A binder for this site on a bacterial Asp/Glu/hydantoin racemase had to reconcile two kinds of chemistry. The largely helical surface mixed nonpolar side chains, which favor burial, with charged and polar ones, which need new partners when water is stripped away. The binder was a nanobody, numbered here sequentially along its chain, as is the target. All structures and binding effects below were calculated, not measured.

Target sequence: MAKRRIAAIYTGVALVKPLSDQLKETLPEFDIMNILDDSMIADIIAAGTLTQAVRRRLYSYYDAACSSGVELILNTCSSIGDAVYAARDIFPVPIVRIDEAMVRQAVAQAKRIAILATLGTTIDPTVRLIERCAAEAGKKVAVISVIAEGAFPAICSGDAATHDKLIAGTAARIAKDCDIILLAQGSMARMEQPLRDLTGMTVLSSPALGIAMVRTILGGE

Starting nanobody: QVQLQESGGGLVQAGGSLRLSCAASGNTDRRFQMGWYRQAPGKEREFVASITDGGTTFYADSVKGRFTISRDNAKNTVYLQMNSLKPEDTAVYYCAVYVIYPSGRLPFSIYWGQGTQVTVSS

Backbone model:
Amino acid sequence: MAKRRIAAIYTGVALVKPLSDQLKETLPEFDIMNILDDSMIADIIAAGTLTQAVRRRLYSYYDAACSSGVELILNTCSSIGDAVYAARDIFPVPIVRIDEAMVRQAVAQAKRIAILATLGTTIDPTVRLIERCAAEAGKKVAVISVIAEGAFPAICSGDAATHDKLIAGTAARIAKDCDIILLAQGSMARMEQPLRDLTGMTVLSSPALGIAMVRTILGGE
Amino acid sequence: QVQLQESGGGLVQAGGSLRLSCAASGNTDRRFQMGWYRQAPGKEREFVASITDGGTTFYADSVKGRFTISRDNAKNTVYLQMNSLKPEDTAVYYCAVYVIYPSGRLPFSIYWGQGTQVTVSS
């Protein structure tokens, strides 16, 4: 039986199963082709930025996905998000950044936007996405960014409790300085409700809205 | 091309209620989200509320708990129930529809209605 197909591109193994499960739930008519290259994020961290070499490898994965007959490519990592714009001119299928809809909503409803991250390489791509969306909307927004220091090493060593505590402490500290908190990494999505409860703030993450955006694109045919 | 037809505005006393509706027609197949913005004289247009096709809602802090956004998918219509109205809610209210075009660098496009006046007297 030939199902329709989409591709999801990952830089970390931890997000593959939960996001693939969400995609299957929302798009049961589709097979999900998951492509993981966790060396991409390692190379970005080492360089401090998205490099041409990583971009070229990413585009080879886009090409492989297109060759398999996918109707859409979902980019799930914010650190590689800037690569999407040129790719949209090259490849024959829609390419979606998972964080586009989250950022659009923040720009729509808030003037002071905080980016909360555990990994610094997500900050600049997220700021640039906010700036693009704000410019399109003709709106001025203020952006602050903060790293929950220590949280990324904690989760990498399997200490989820310390990771979550550091994120919560960071969110509490910045709550008075912003109107809305964006969780820069899709892996942080489970922290949405705890952070809302703690801070009383609107807190957004990317997966649910990003997958809704994918559904809209595929259902508009 | 999306066309928006707003209705339900008017004059109401403080504490009162109004219900706005906005019907979308035309090429609505890629509609992601519908919502409401408002603009008071001398002020910038500001977000009020929105709802995605999947039913997720968002509210500006100034209206949360007083306003409720809802939708009727069969009629391509969004509603804004406005309760406990205050004089500071006085504004022209604009319906907005966010449509996704998957080509290009910024895939979202916004279509606007003509606006409906809401006036809340003290």
């Amino acid at each position: 039986m030939a199902k329709r197909r989409i591709a999801a591109i990952y830089t970390g193994v931890a997000l593959v199963k939960p996001l693939s499960d969400q995609l299957k739930e929302t798009l049961p008519e589709f097979d999900i082709m998951n492509i993981l290259d966790d060396s991409m994020i390692a190379d970005i961290i080492a360089a401090g930025t998205l490099t041409q070499a990583v971009r070229r490898r990413l585009y080879s994965y886009y090409d492989a996905a297109c060759s398999s007959g996918v109707e859409l490519i979902l980019n799930t990592c914010s650190s590689i998000g800037d690569a999407v714009y040129a790719a949209r001119d090259i490849f024959p299928v829609p390419i979606v950044r998972i964080d586009e809809a989250m950022v659009r909503q923040a720009v729509a409803q808030a003037k002071r936007i905080a980016i909360l991250a555990t990994l610094g390489t997500t900050i600049d791509p997220t700021v640039r996405l906010i700036e693009r969306c704000a410019a399109e909307a003709g709106k001025k927004v203020a952006v602050i960014s903060v790293i929950a220091e220590g949280a990324f090493p904690a989760i990498c060593s399997g200490d989820a409790a310390t990771h979550d505590k550091l994120i919560a402490g960071t969110a509490a500290r910045i709550a008075k300085d912003c109107d809305i908190i964006l969780l820069a990494q899709g892996s942080m999505a489970r922290m949405e409700q705890p952070l809302r409860d703690l801070t009383g703030m609107t807190v957004l993450s990317s997966p649910a809205l990003g997958i809704a955006m994918v559904r809209t694109i595929l259902g508009g045919e | 091309q999306v066309q928006l037809q707003e209705s339900g505005g008017g004059l109401v006393q403080a504490g009162g209620s109004l219900r706005l509706s906005c019907a979308a027609s035309g090429n609505t197949d890629r509609r992601f989200q519908m919502g409401w913005y408002r603009q008071a004289p001398g002020k910038e247009r500001e977000f009020v509320a929105s709802i995605t096709d999947g039913g997720t809602t968002f509210y500006a802090d100034s209206v949360k708990g007083r306003f409720t956004i809802s939708r009727d998918n069969a009629k391509n219509t969004v509603y804004l129930q406005m309760n406990s109205l205050k004089p500071e809610d006085t504004a022209v209210y604009y319906c907005a529809v966010y449509v996704i075009y998957p080509s290009g660098r910024l895939p979202f496009s916004i279509y606007w209605g003509q606006g409906t006046q809401v006036t809340v007297s003290s």

## Variant 1: Y101T

Tyr101, in the binder's CDR3 loop, had no persistent contact with the target. Replacing it with threonine increased predicted affinity, and Y101T was carried forward. Thr101 found no steady partner either, so direct contacts did not explain the gain.

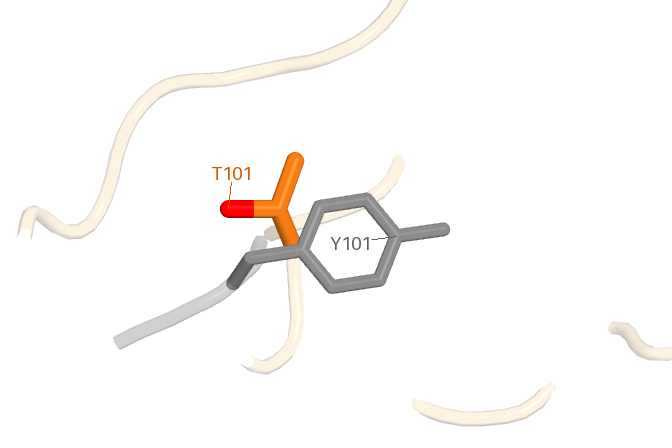
Y101T, with no target residue near enough to draw; close-ups show old side chains in gray, new ones in orange and target residues in blue. In every panel, a dashed line is a polar contact in that particular model; some don't hold up in repeat predictions, and the text doesn't count them.

## Variant 2: R31Q, F32H, R105Y

In CDR1, Arg31 grazed target Thr216, while Phe32 rested against target Ala101, Ala212, Met213 and Thr216. Binder Arg105, in CDR3, had no steady contact at this stage. Predicted affinity decreased sharply, and the variant could not be placed reliably on the target. The polar histidine may have suited the largely nonpolar patch poorly, though its effect was not isolated.

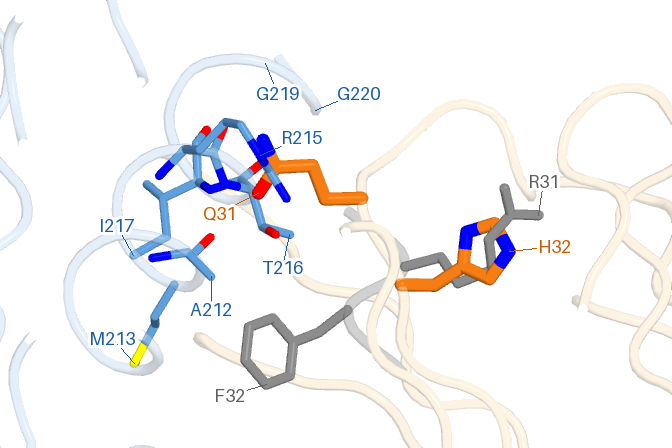
F32H and R31Q, overlaid on the earlier pose near target Ala212, Met213 and Thr216.

## Variant 3: R31I, G54D, I100V

Binder Arg31 and Gly54 (CDR2) brushed target Thr216 and Arg215, respectively, and Ile100 (CDR3) lay against target Met213, Thr216 and Ile217. Predicted affinity was essentially unchanged, so the substitutions were not kept. Val100 preserved the isoleucine's contacts, suggesting that a slightly smaller branched side chain sufficed, while Ile31 and Asp54 remained peripheral.

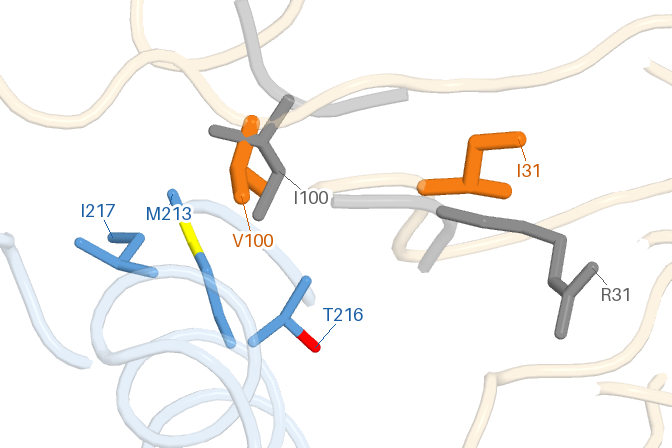
I100V and R31I beside target Met213, Thr216 and Ile217.

## Variant 4: Y98F, I100V, G104P

Within CDR3, Tyr98 only skimmed target Ala108, Ile100 covered target Met213, Thr216 and Ile217, and Gly104 lay at the edge of target Arg88. Together the substitutions increased predicted affinity, giving a new best design so far.

Binder Phe98 settled against target Ala108 and binder Pro104 against target Pro92, although Val100 retained only target Ile217. Removing a hydroxyl may have eased nonpolar packing, and proline may have stiffened the loop, but the credit could not be divided.

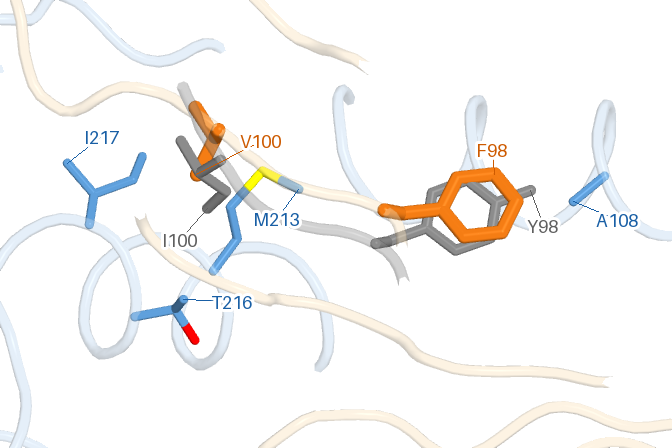
I100V and Y98F with target Ala108, Met213, Thr216 and Ile217.

## Variant 5: R31Q, S50Y, P102E

Binder Arg31 was still marginal at target Thr216. Ser50 (CDR2) hydrogen-bonded to target Gln105, and Pro102 (CDR3) leaned on target Ile217. A large decrease in predicted affinity followed, with no dependable binding geometry. Tyrosine could have crowded the serine's site, or glutamate could have put a charge against nonpolar surface.

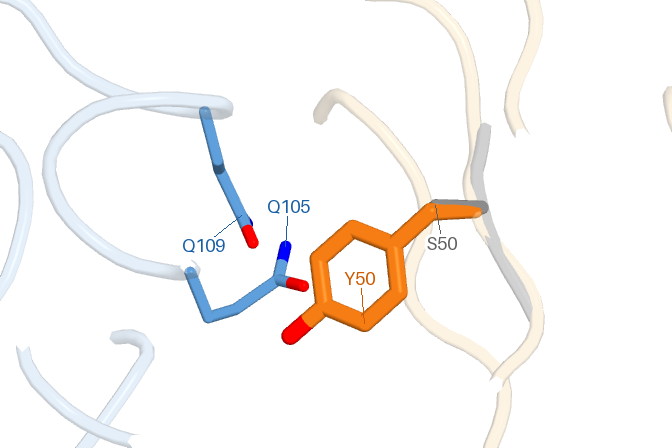
S50Y, superimposed on the earlier pose beside target Gln105 and Gln109.

## Variant 6: V100R, S103Y, L106M

In CDR3, Val100 contacted target Ile217, Ser103 brushed target Pro94, and Leu106 nestled against target Arg88, Val96 and Ile217. Predicted affinity fell steeply, and the model of the complex became uncertain. A long, charged arginine beside the target's isoleucine was a plausible cause, though the other substitutions may have contributed.

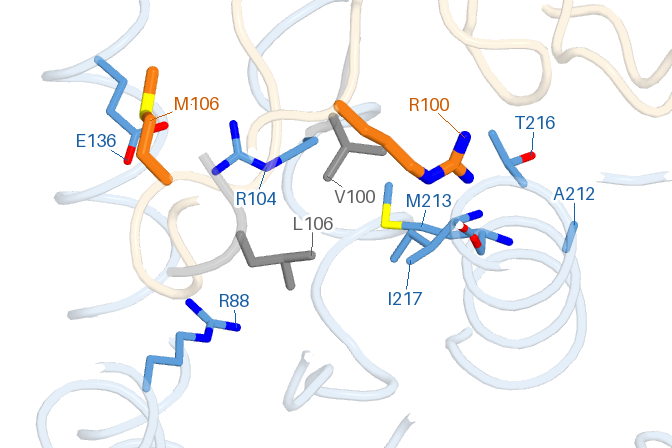
L106M and V100R on the earlier pose, with target residues including Arg88, Met213 and Ile217.

## Variant 7: D53S

Asp53, in the binder's CDR2, made only glancing contact with target Thr216. Changing it to serine decreased predicted affinity greatly and left no credible pose. So light a contact did not explain the loss; the carboxylate may have supported the loop's shape or complemented the nearby charge of target Arg215.

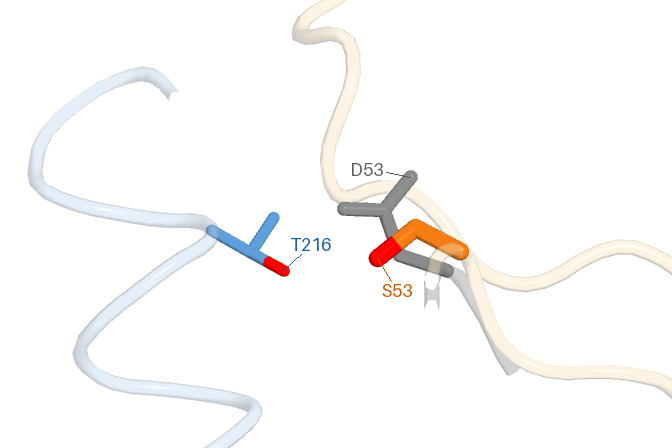
D53S, laid onto the earlier pose next to target Thr216.

## Variant 8: I110Y

Ile110, late in CDR3, sat against target Ala137. With tyrosine in its place, predicted affinity stayed about level, and the best design so far stood. Tyr110 had no lasting partner. Elsewhere, binder Phe32 regained packing with target Ala101 and Ala212 while binder Ser50 lost its hydrogen bond, changes that may have offset each other.

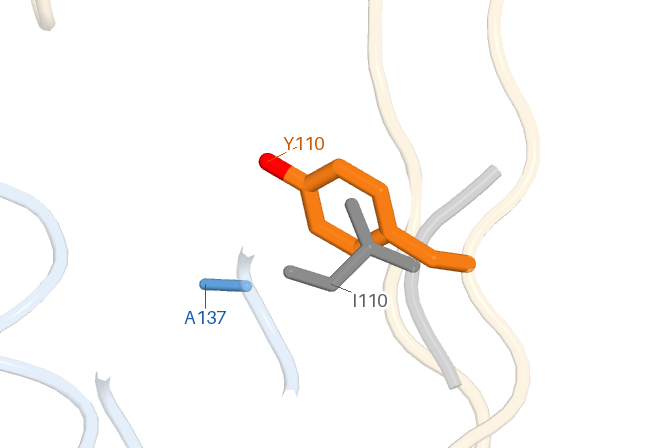
I110Y near target Ala137.

## Variant 9: F58D, Y59F, P102T

Phe58, in CDR2, covered target Gln105, Leu204 and Leu209. Its neighbor Tyr59 grazed target Gln109, and binder Pro102 met target Ile217. The variant suffered a severe decrease in predicted affinity and could not be positioned with confidence. Exchanging an aromatic ring for a carboxylate beside leucines was the likeliest, though unproven, cause.

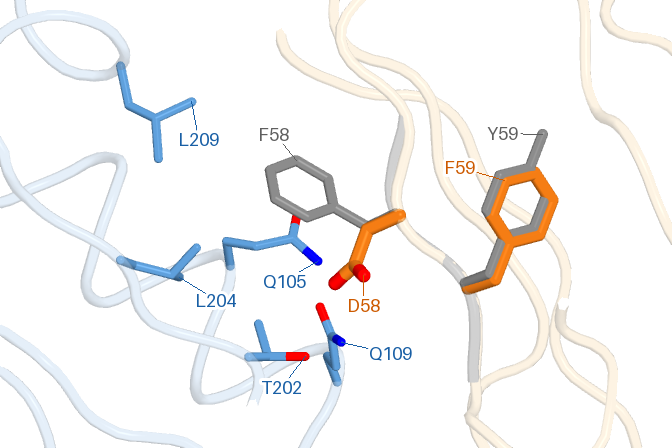
F58D and Y59F, overlaid on the earlier pose near target Gln105, Gln109, Leu204 and Leu209.

## Variant 10: F58L, F98Y, F108Y

Binder Phe58 lay over target Gln105, Leu204 and Leu209, and Phe98 against target Ala108. Binder Phe108, in CDR3, spanned target Glu100, Arg104 and Met213. Predicted affinity again decreased substantially.

Leu58 and Tyr98 kept their predecessors' partners, but Tyr108 held only target Arg104. Binder Phe47 also lost target Ala108, and Ser50 lost its hydrogen bond. The substitutions were chemically mild, but together they seem to have loosened the fit.

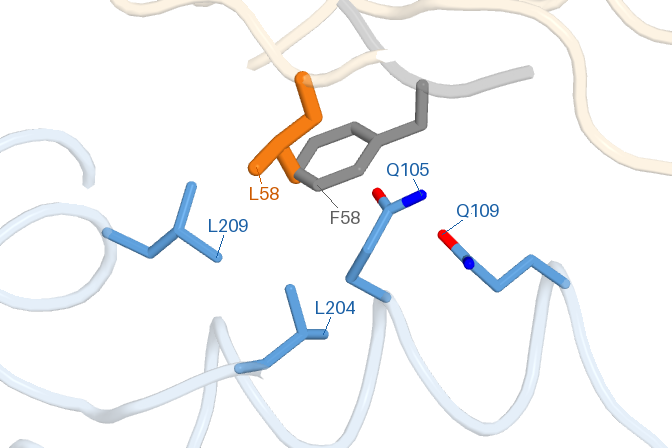
F58L against target Gln105, Gln109, Leu204 and Leu209.

## Variant 11: R31I, F108Y, I110Y

Binder Arg31 skimmed target Thr216, Phe108 lay across target Glu100, Arg104 and Met213, and Ile110 touched target Ala137. This combination increased predicted affinity and became the best design so far.

Ile31 stayed peripheral, Tyr108 kept all the phenylalanine's partners, and Tyr110 hydrogen-bonded to target Arg104. Binder Asp53 also formed a salt bridge with target Arg215. These polar pairings probably helped. Since I110Y alone had made little difference, and F108Y had appeared in a much poorer variant, any benefit from them seemed to depend on context.

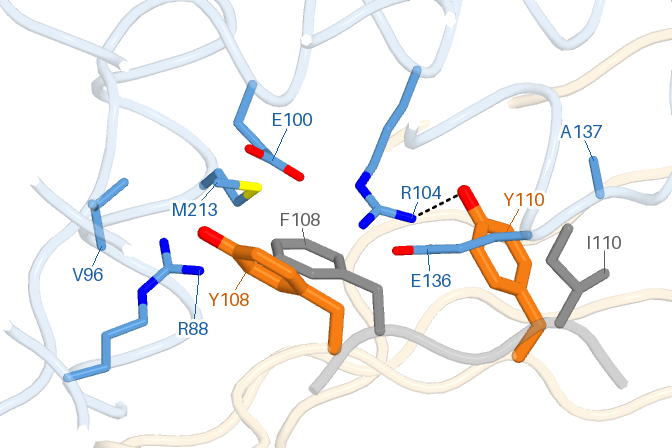
F108Y and I110Y among target residues including Glu100, Arg104, Ala137 and Met213.

## Variant 12: D53S, V100A, T101D

Binder Asp53 now paired with target Arg215 and hydrogen-bonded to Thr216. Binder Val100 contacted target Met213, Thr216 and Ile217, which binder Thr101 just reached. Predicted affinity decreased. Ser53 kept the hydrogen bond but not the salt bridge, Ala100 touched only Ile217, and Asp101 remained marginal. Lost charge pairing and reduced nonpolar coverage could each have contributed.

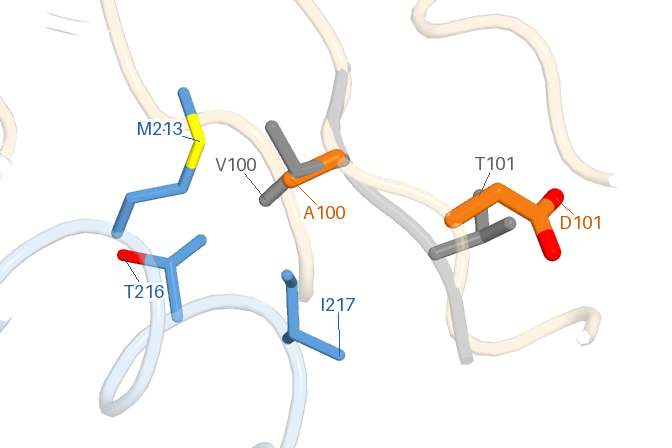
V100A and T101D beside target Met213, Thr216 and Ile217.

## Variant 13: F32L

The ring of binder Phe32 rested on target Ala212, Met213 and Thr216. Leucine at this position brought a decrease in predicted affinity. It no longer reached Ala212; binder Val100 also lost target Met213 and Thr216, and the Asp53 salt bridge disappeared. Hydrophobicity alone was apparently insufficient, and the ring's shape may have helped seat neighboring loops.

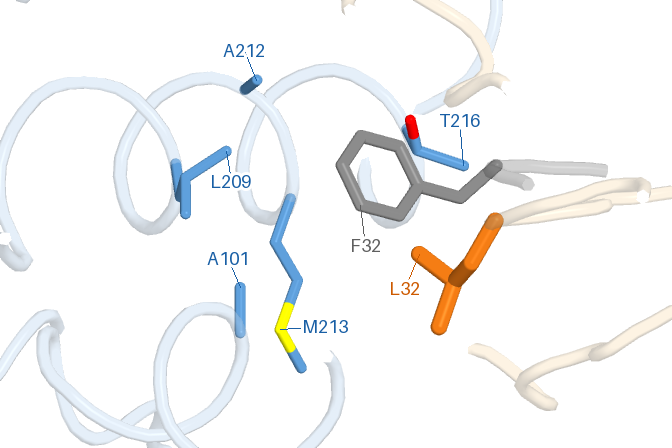
F32L with target Ala101, Leu209, Ala212, Met213 and Thr216.

## Variant 14: F32W, S50L, G54D

Binder Phe32 occupied the same patch, Ser50 hydrogen-bonded to target Gln105, and Gly54 grazed target Arg215. Predicted affinity dropped far below that of the best design so far.

Trp32 reached target Ala101 but lost Ala212, Leu50 could not supply the serine's hydrogen bond, and Asp54 found no steady partner. The Asp53 salt bridge vanished too. Because G54D had appeared in a neutral variant, added bulk at binder positions 32 and 50 seemed the likelier cause.

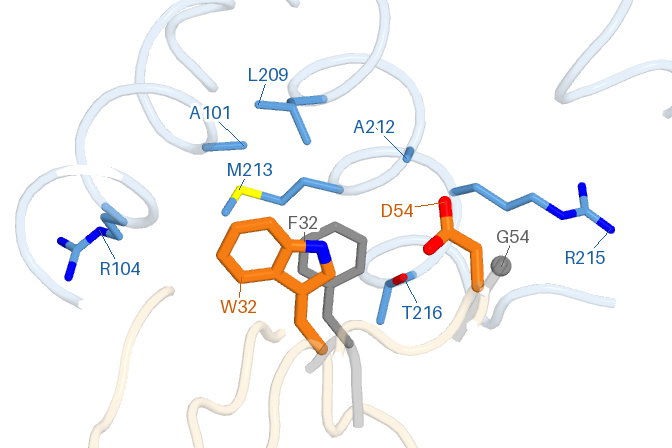
F32W and G54D near target residues including Ala101, Met213, Arg215 and Thr216.

## Variant 15: R30D, V100K, S103M

Arg30, in CDR1, hydrogen-bonded to the backbone of target Ile217. Binder Val100 lay on target Met213, Thr216 and Ile217, and Ser103 brushed target Pro94. The result was a large decrease in predicted affinity, without a trustworthy pose. Aspartate could not donate arginine's hydrogen bond, and lysine brought charge to a nonpolar patch; either may have been responsible.

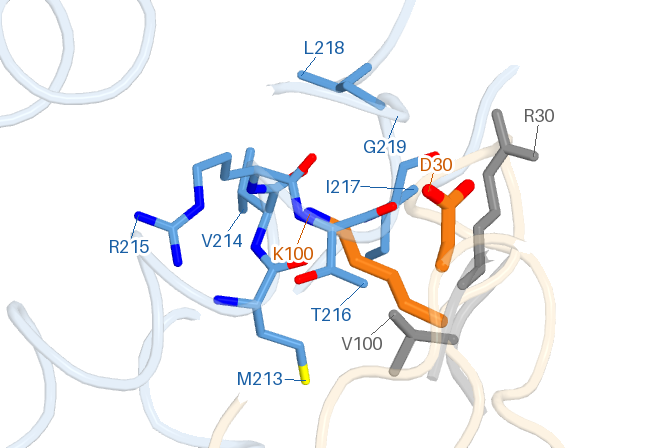
V100K and R30D, superimposed on the earlier pose along target Met213 to Gly219.

## The resulting design

Variant 11 was the best overall, carrying R31I, Y98F, I100V, Y101T, G104P, F108Y and I110Y. Its predicted affinity was far higher than the starting nanobody's, and its interface was modelled with confidence.

Final nanobody: QVQLQESGGGLVQAGGSLRLSCAASGNTDRIFQMGWYRQAPGKEREFVASITDGGTTFYADSVKGRFTISRDNAKNTVYLQMNSLKPEDTAVYYCAVFVVTPSPRLPYSYYWGQGTQVTVSS

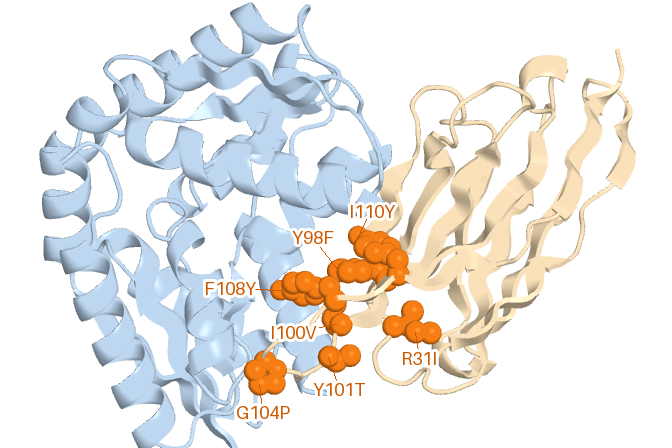
The final complex, with the target in pale blue, the binder in pale orange and side chains that differ from the start as orange spheres.

The predictions favored nonpolar coverage of the target's Ala212 to Ile217 stretch, with phenylalanine at binder position 32 and valine or isoleucine at 100. In the best design, binder Phe58 covered target Gln105 and Leu209, framework Phe47 met target Ala108 and Gln109, and binder Pro104 met target Pro92 and Val93. Binder Phe98 and Tyr108 lay against target Arg104 and Met213.

Around this core, the models favored matched polar groups: binder Asp53 for target Arg215 and Thr216, Gln33 and a small Ser50 for target Gln105, Tyr110 for target Arg104, and Arg30 for the backbone of target Ile217. Single substitutions favored threonine over tyrosine at binder position 101 and argued against leucine at 32 and serine at 53. Less directly, combined substitutions argued against charge at binder positions 58, 100 and 102, and against bulk at 50.